Researcher: The target is an MliC family protein from Silvimonas: MLHLAQKALVTGLLALPALAWATPEQINGRYECANGQAFTVQSNAEMSHVRIRYAYRILDLAQTPVASGAAWGDGEWLWHSKGADSFLEHDGNMIAFECHKVAD

The starting nanobody, numbered sequentially along the chain: QVQLVESGGGLVQAGGSLRLSCAASGFTEGITLMRWYRQAPGKEREWVAAIKTASGRAYYADSVKGRFTISRDNAKNTVYLQMNSLKPEDTAVYYCNVRRRLTASLSRSYWGQGTQVTVSA

Co-folded model of the target and the binder:
Amino acid sequence: MLHLAQKALVTGLLALPALAWATPEQINGRYECANGQAFTVQSNAEMSHVRIRYAYRILDLAQTPVASGAAWGDGEWLWHSKGADSFLEHDGNMIAFECHKVAD
Amino acid sequence: QVQLVESGGGLVQAGGSLRLSCAASGFTEGITLMRWYRQAPGKEREWVAAIKTASGRAYYADSVKGRFTISRDNAKNTVYLQMNSLKPEDTAVYYCNVRRRLTASLSRSYWGQGTQVTVSA
């Protein structure tokens, strides 16, 4: 018979987990970290890419799968965000941590 | 608003010790992180140490690790920096900073006025 029984198609949309619910408006802005580092984040509409201005660098990062929260990377840099906390890694070394978006 | 008052700065010889204090007052609900920064003449302000108010977890810049200890007294909304084995390059104005959470996704930092630490050779 047909294999249509696929369930599948509940596609749709499943499911997006949790929380990613954040929007560009919610993640765009200036971030200050516990160790004094700071950077700005600007995402595209789909939040599949972010541009981070850090020190004298511009990092263009693409979304990368993670177990919880959301992350963007380019193989060298990684920005990982979960709830209000985030951190920035360079070559696997956490160079900025406990980063929070700040008002004004 | 959060008001921060630092104290404990002064002149000390190399190898000596000082203990800085910073008391927070005003709208202190929601302070989640307390920090020390320093700025030497002609240099940019740099981070020195941080402590999370709930867990007490502490972090240090590499240049002070092993010599400085940050601690807090939550009942007094006060953060301390014990500075041992001081070096002339530790000479700076030391600033207290706190992070206060405003909403689930937004925070704000507040600064003290600074206290001078001078380490003579």

Modeller: All structures and binding effects here are computed, not measured, and may be mistaken.

Researcher: What does R99V do in the binder's CDR3?

Modeller: R99 hydrogen-bonds to the backbone of target E32 and E98, and both bonds to and rests against target H100. Valine is predicted to be very harmful, so the starting design remains the running best. No reliable binding mode emerges, perhaps because valine is too short to fill this space.

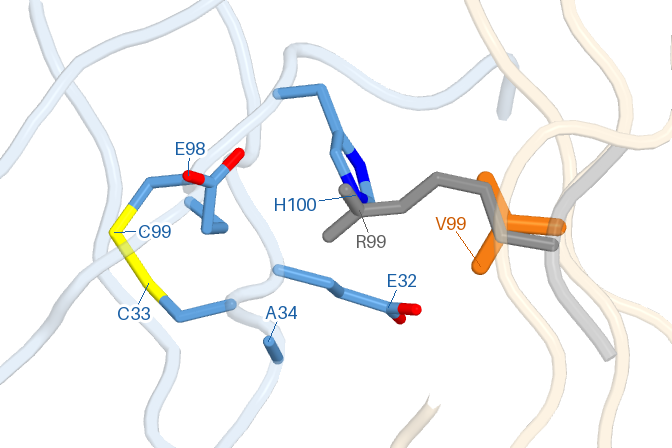
R99V beside target E32, E98 and H100, with the old side chain gray, the new one orange and target residues blue. These views use one predicted model apiece and draw its polar contacts as dashes; only those that persist from model to model count as bonds in the text.

Researcher: And R35W with L106Y?

Modeller: In CDR1, R35 hydrogen-bonds to the target's C33 backbone and touches its A34. In CDR3, L106 lies along target K101, V102 and A103. Predicted affinity decreases sharply, and the pair is dropped. The mutant has no convincing placement; either bulky ring might crowd the interface.

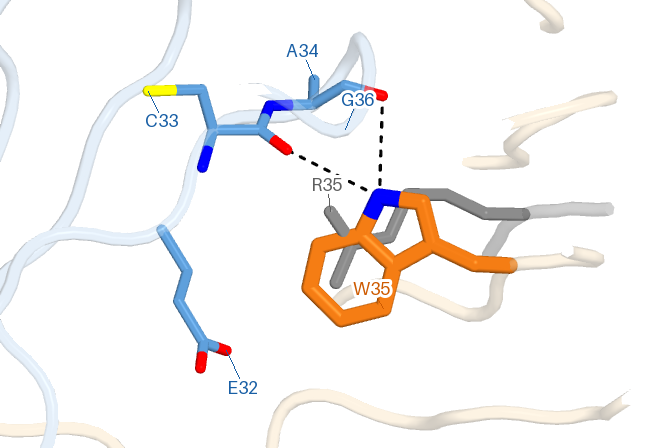
R35W with target E32, C33, A34 and G36.

Researcher: What about S105F in CDR3?

Modeller: S105 only grazes target A84 and K101. The mutation is predicted to strengthen binding, and this mutant becomes the running best. F105 settles against target W21 and G83, probably adding some contact beyond serine's reach.

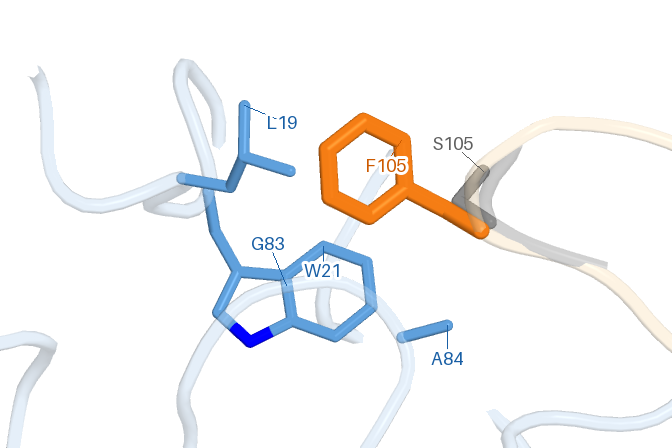
S105F near target W21, G83 and A84.

Researcher: Suppose F105E is combined with L106Y?

Modeller: That replaces the ring against target W21 and G83, and the leucine against target K101 and V102. The pair is predicted to weaken binding greatly and is discarded. The complex cannot be modelled with confidence. L106Y has now appeared in two such mutants, making it a suspect, though never an isolated one.

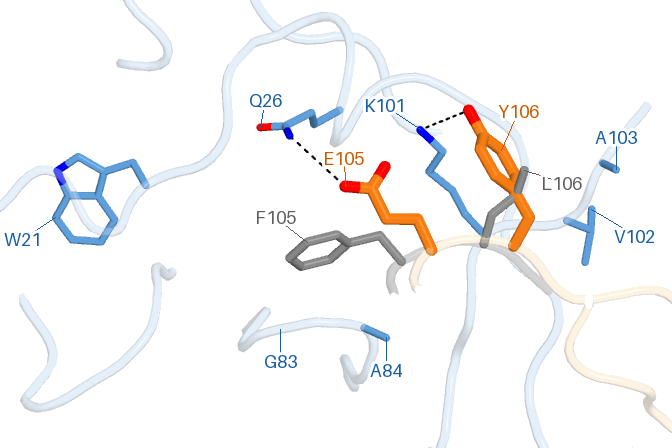
F105E and L106Y with target W21, G83, K101 and V102.

Researcher: How do L33M and R35S fare in CDR1?

Modeller: Both original residues touch target A34, and R35 also bonds to the target's C33 backbone. Predicted affinity decreases, so neither mutation is kept. M33 reaches target A34 and E98, and framework W47 gains contact with that A34, but S35 makes no lasting contact. Losing arginine's backbone bond plausibly outweighs the gains.

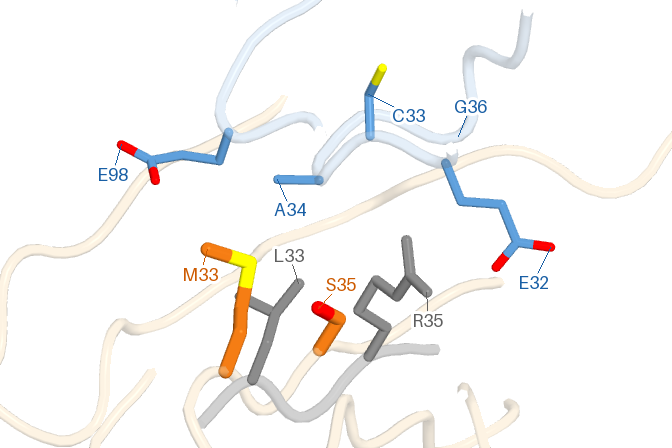
L33M and R35S around target C33, A34 and E98.

Researcher: What happens with T32I and R99I?

Modeller: The binder's T32, in CDR1, has no stable contact, while R99 bonds to target E32, E98 and H100. Together the mutations are predicted to be helpful, and both enter the running best. I32 rests on target H100, and I99 on target E32. Binder R35 gains a salt bridge to that glutamate and W47 touches target A34, although binder S107 loses its hydrogen bond to target H100. Nonpolar contact and the new charge pair seem to compensate for the lost bonds. Isoleucine may also fill space that valine could not, but the added I32 clouds that comparison.

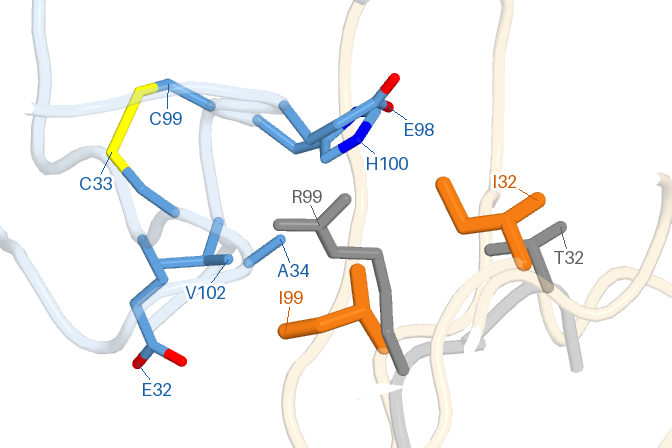
T32I and R99I beside target E32, E98 and H100.

Researcher: And A58T in CDR2?

Modeller: A58 has no consistent contact with the target. The mutation is predicted to be harmless, with no gain, and is not retained. Threonine stays clear of the target too, which likely explains it.

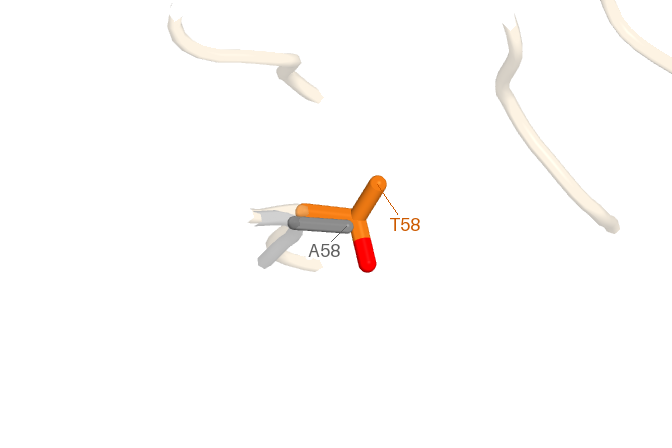
A58T, with no target residue close enough to draw.

Researcher: What about L33Y with I99K?

Modeller: L33 touches target A34, and I99 touches target E32. This pair is predicted to be severely harmful and is set aside. No dependable complex is predicted. Tyrosine may be too large beside the target's alanine, or lysine may suit the space poorly despite the nearby glutamate.

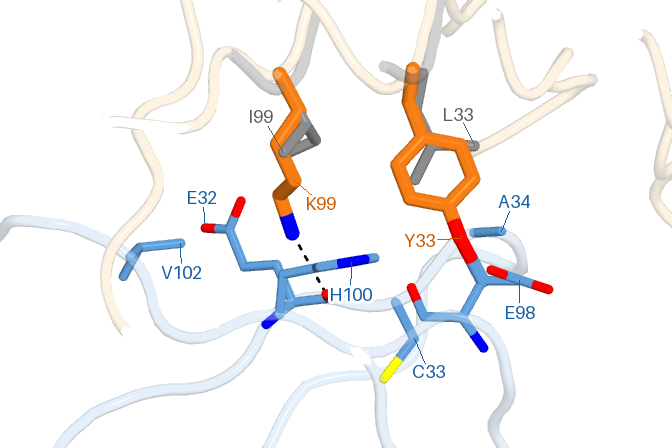
L33Y and I99K with target E32, A34 and H100.

Researcher: Do A104L and R108A matter in CDR3?

Modeller: A104 brushes target G83 and A84, and R108 brushes target A103 and D104. Predicted affinity is about the same, so the running best stands. L104 just reaches target A84, and A108 skims target V102 and A103. Both positions appear peripheral.

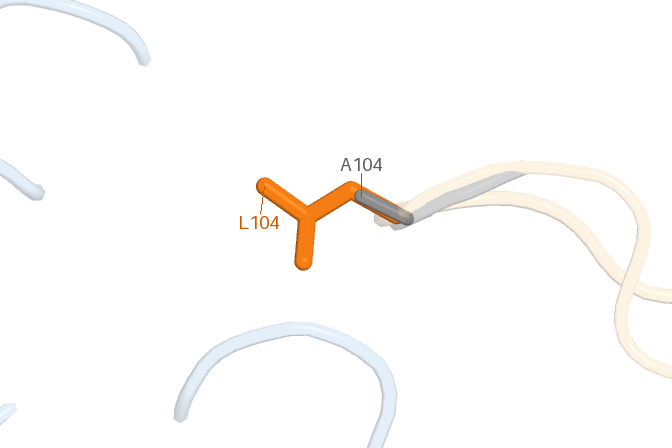
A104L, with no target residue within drawing range.

Researcher: And Y59W together with I99V?

Modeller: Y59, in CDR2, leans on target F97, and I99 on target E32. Predicted affinity decreases steeply, and neither is carried forward. W59 touches target F97 and E98, but V99 loses steady contact. That fits the earlier suggestion that valine is too short, although tryptophan could share the blame.

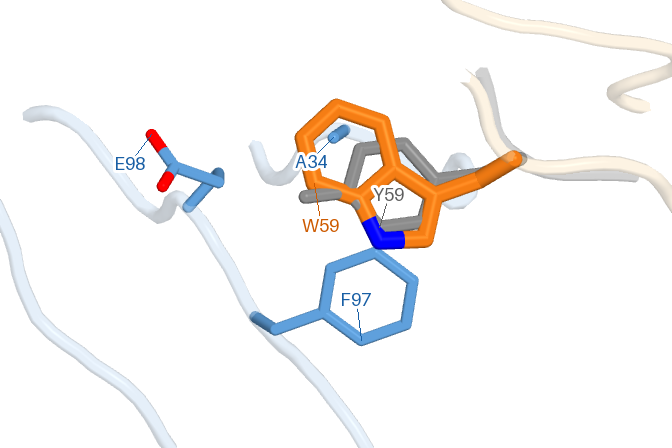
Y59W near target A34, F97 and E98.

Researcher: What do K52R and F105D do?

Modeller: K52, in CDR2, lies against target E98 in a salt bridge. F105 now contacts target W21, Q26 and G83. The pair is predicted to be neutral and is not adopted. R52 preserves the salt bridge, and binder Y59 gains a hydrogen bond to the same glutamate, while D105 only grazes target Q26 and K101. The new bond may offset the lost ring, or the ring may matter less by now.

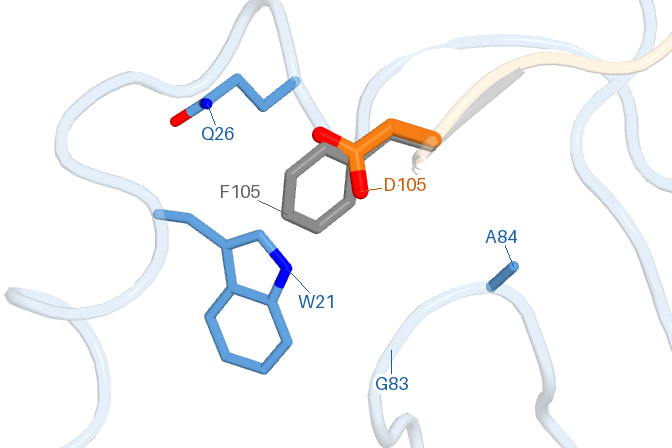
F105D with target W21, Q26, G83 and A84.

Researcher: How about N97F and L106S in CDR3?

Modeller: N97 makes only glancing contact with target E32, while L106 lines target K101 through A103. The mutations are predicted to weaken binding drastically, so both are dropped. The binder finds no credible position. Serine probably gives up leucine's nonpolar contact, but phenylalanine might also crowd the target's E32.

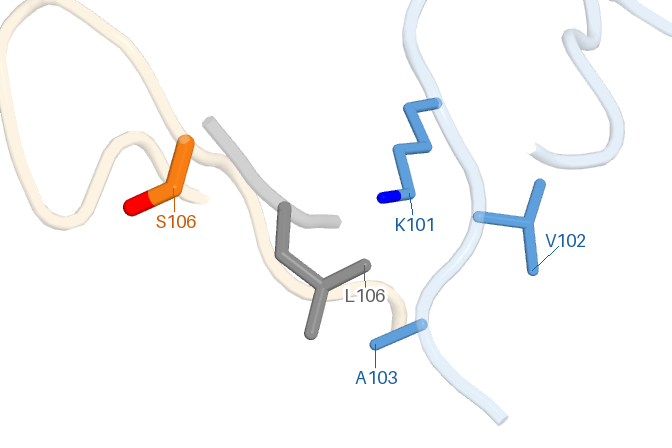
L106S beside target K101, V102 and A103.

Researcher: And R57N in CDR2?

Modeller: R57 has no persistent target contact. Predicted affinity is essentially unchanged, and the running best keeps arginine. Asparagine makes no steady contact either, so the charge here seems unimportant.

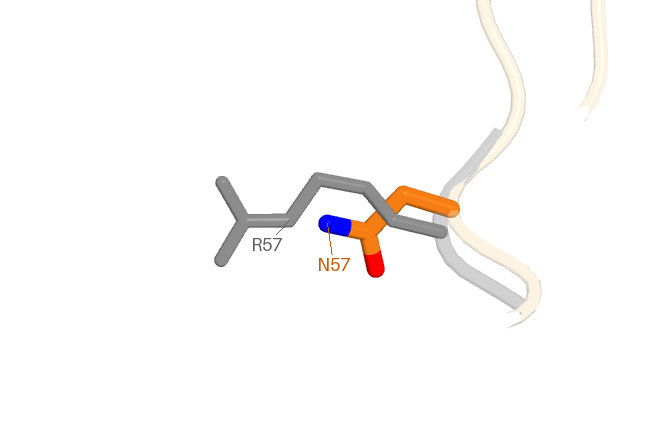
R57N, with no target residue near enough to show.

Researcher: What follows from I32T with A104S?

Modeller: I32 rests on target H100, and A104 skims target G83 and A84. The pair is predicted to be harmful and is not kept. T32 loses the histidine contact, while S104 gains a backbone-to-backbone hydrogen bond with target A84. Since position 104 tolerated leucine, losing isoleucine is the likelier cause.

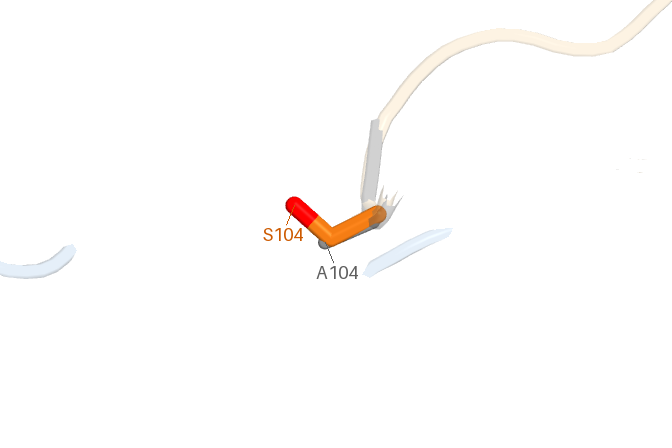
A104S, with no target residue close enough to appear.

Researcher: What about K52N and S109L?

Modeller: K52 forms its salt bridge with target E98, and S109, in CDR3, hydrogen-bonds to target E32. Predicted affinity increases, making this mutant the running best. N52 hydrogen-bonds to target E98, which now also touches binder L33 and Y59 and accepts a hydrogen bond from that tyrosine. L109 nestles against target E32 and V102. The shorter asparagine may let its neighbors close around the glutamate while leucine adds nonpolar contact, but their contributions cannot be separated.

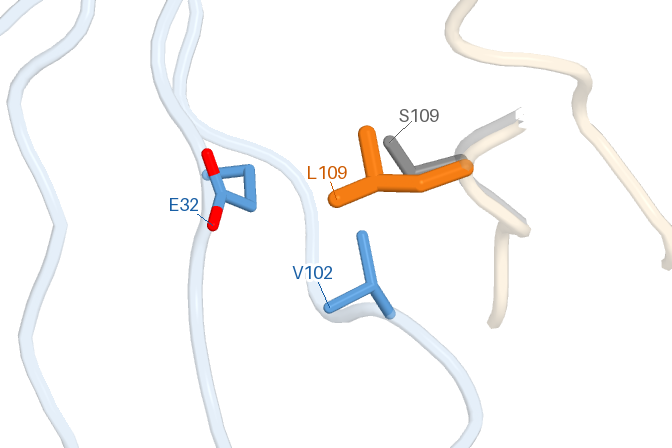
S109L against target E32 and V102.

Researcher: And Y59H with S107D?

Modeller: Y59 contacts target A34, F97 and E98, hydrogen-bonding to the last. S107, in CDR3, pairs its backbone with that of target K101 and A103. The mutant is predicted to be strongly harmful and is discarded. H59 keeps the F97 contact and the E98 bond, but loses its packing against target A34 and E98; binder L33 also loses E98. D107 keeps the backbone pairing, and touches and bonds to target H100. The smaller ring or a poorly accommodated charge may be responsible, though these contacts do not fully explain so large a drop.

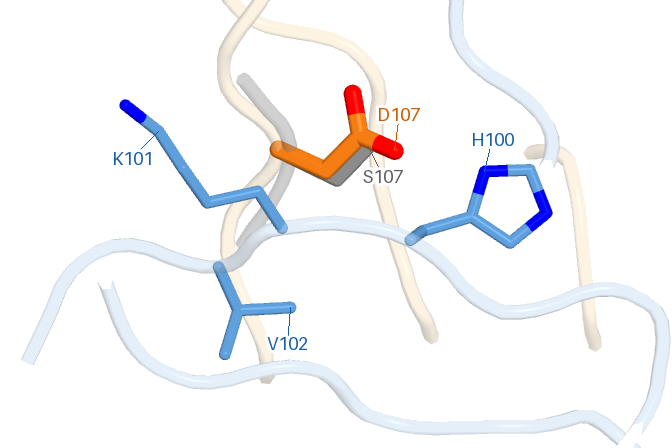
S107D with target H100, K101 and V102.

Researcher: Which design is best overall?

Modeller: The one carrying T32I, K52N, R99I, S105F and S109L. It has a confidently modelled interface and is predicted to bind far better than the start: QVQLVESGGGLVQAGGSLRLSCAASGFTEGIILMRWYRQAPGKEREWVAAINTASGRAYYADSVKGRFTISRDNAKNTVYLQMNSLKPEDTAVYYCNVIRRLTAFLSRLYWGQGTQVTVSA

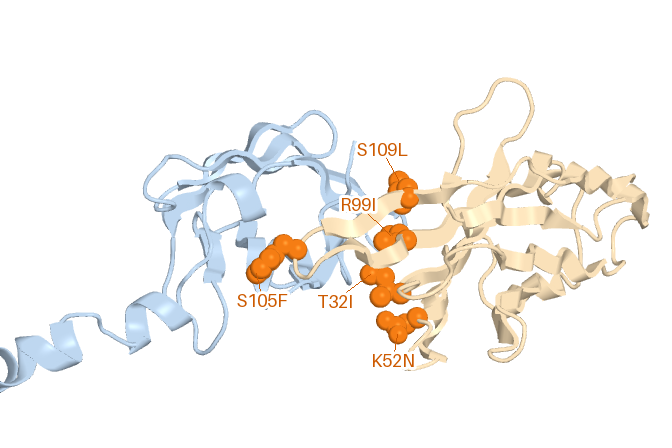
The final complex, with the target pale blue, the binder pale orange and side chains that differ from the start as orange spheres.

Researcher: So what does this target want from a binder?

Modeller: The predictions favor gripping two target stretches, E32 to G36 and F97 to A103. On the first, binder R35 supplies a salt bridge and a backbone bond, while framework W47 bonds to the target's A34 backbone and covers A34 through G36. On the second, they favor tyrosine at binder position 59 against target F97 and E98, with a hydrogen-bonding partner for that glutamate at 52, where a positive charge appears optional. Binder S107 provides backbone pairing with target K101 and A103.

Around these polar contacts, the predictions favor medium-sized aliphatic side chains: isoleucine at binder positions 32 and 99 by target H100, and leucine at 33, 106 and 109. A ring at 105 is favored but seems replaceable, and 57, 58, 104 and 108 look tolerant.

They argue against valine at binder position 99. With less certainty, because the mutations came in pairs, they also disfavor replacing R35, Y59 or L106, shrinking I32, or introducing tyrosine at 33, phenylalanine at 97, lysine at 99 or aspartate at 107.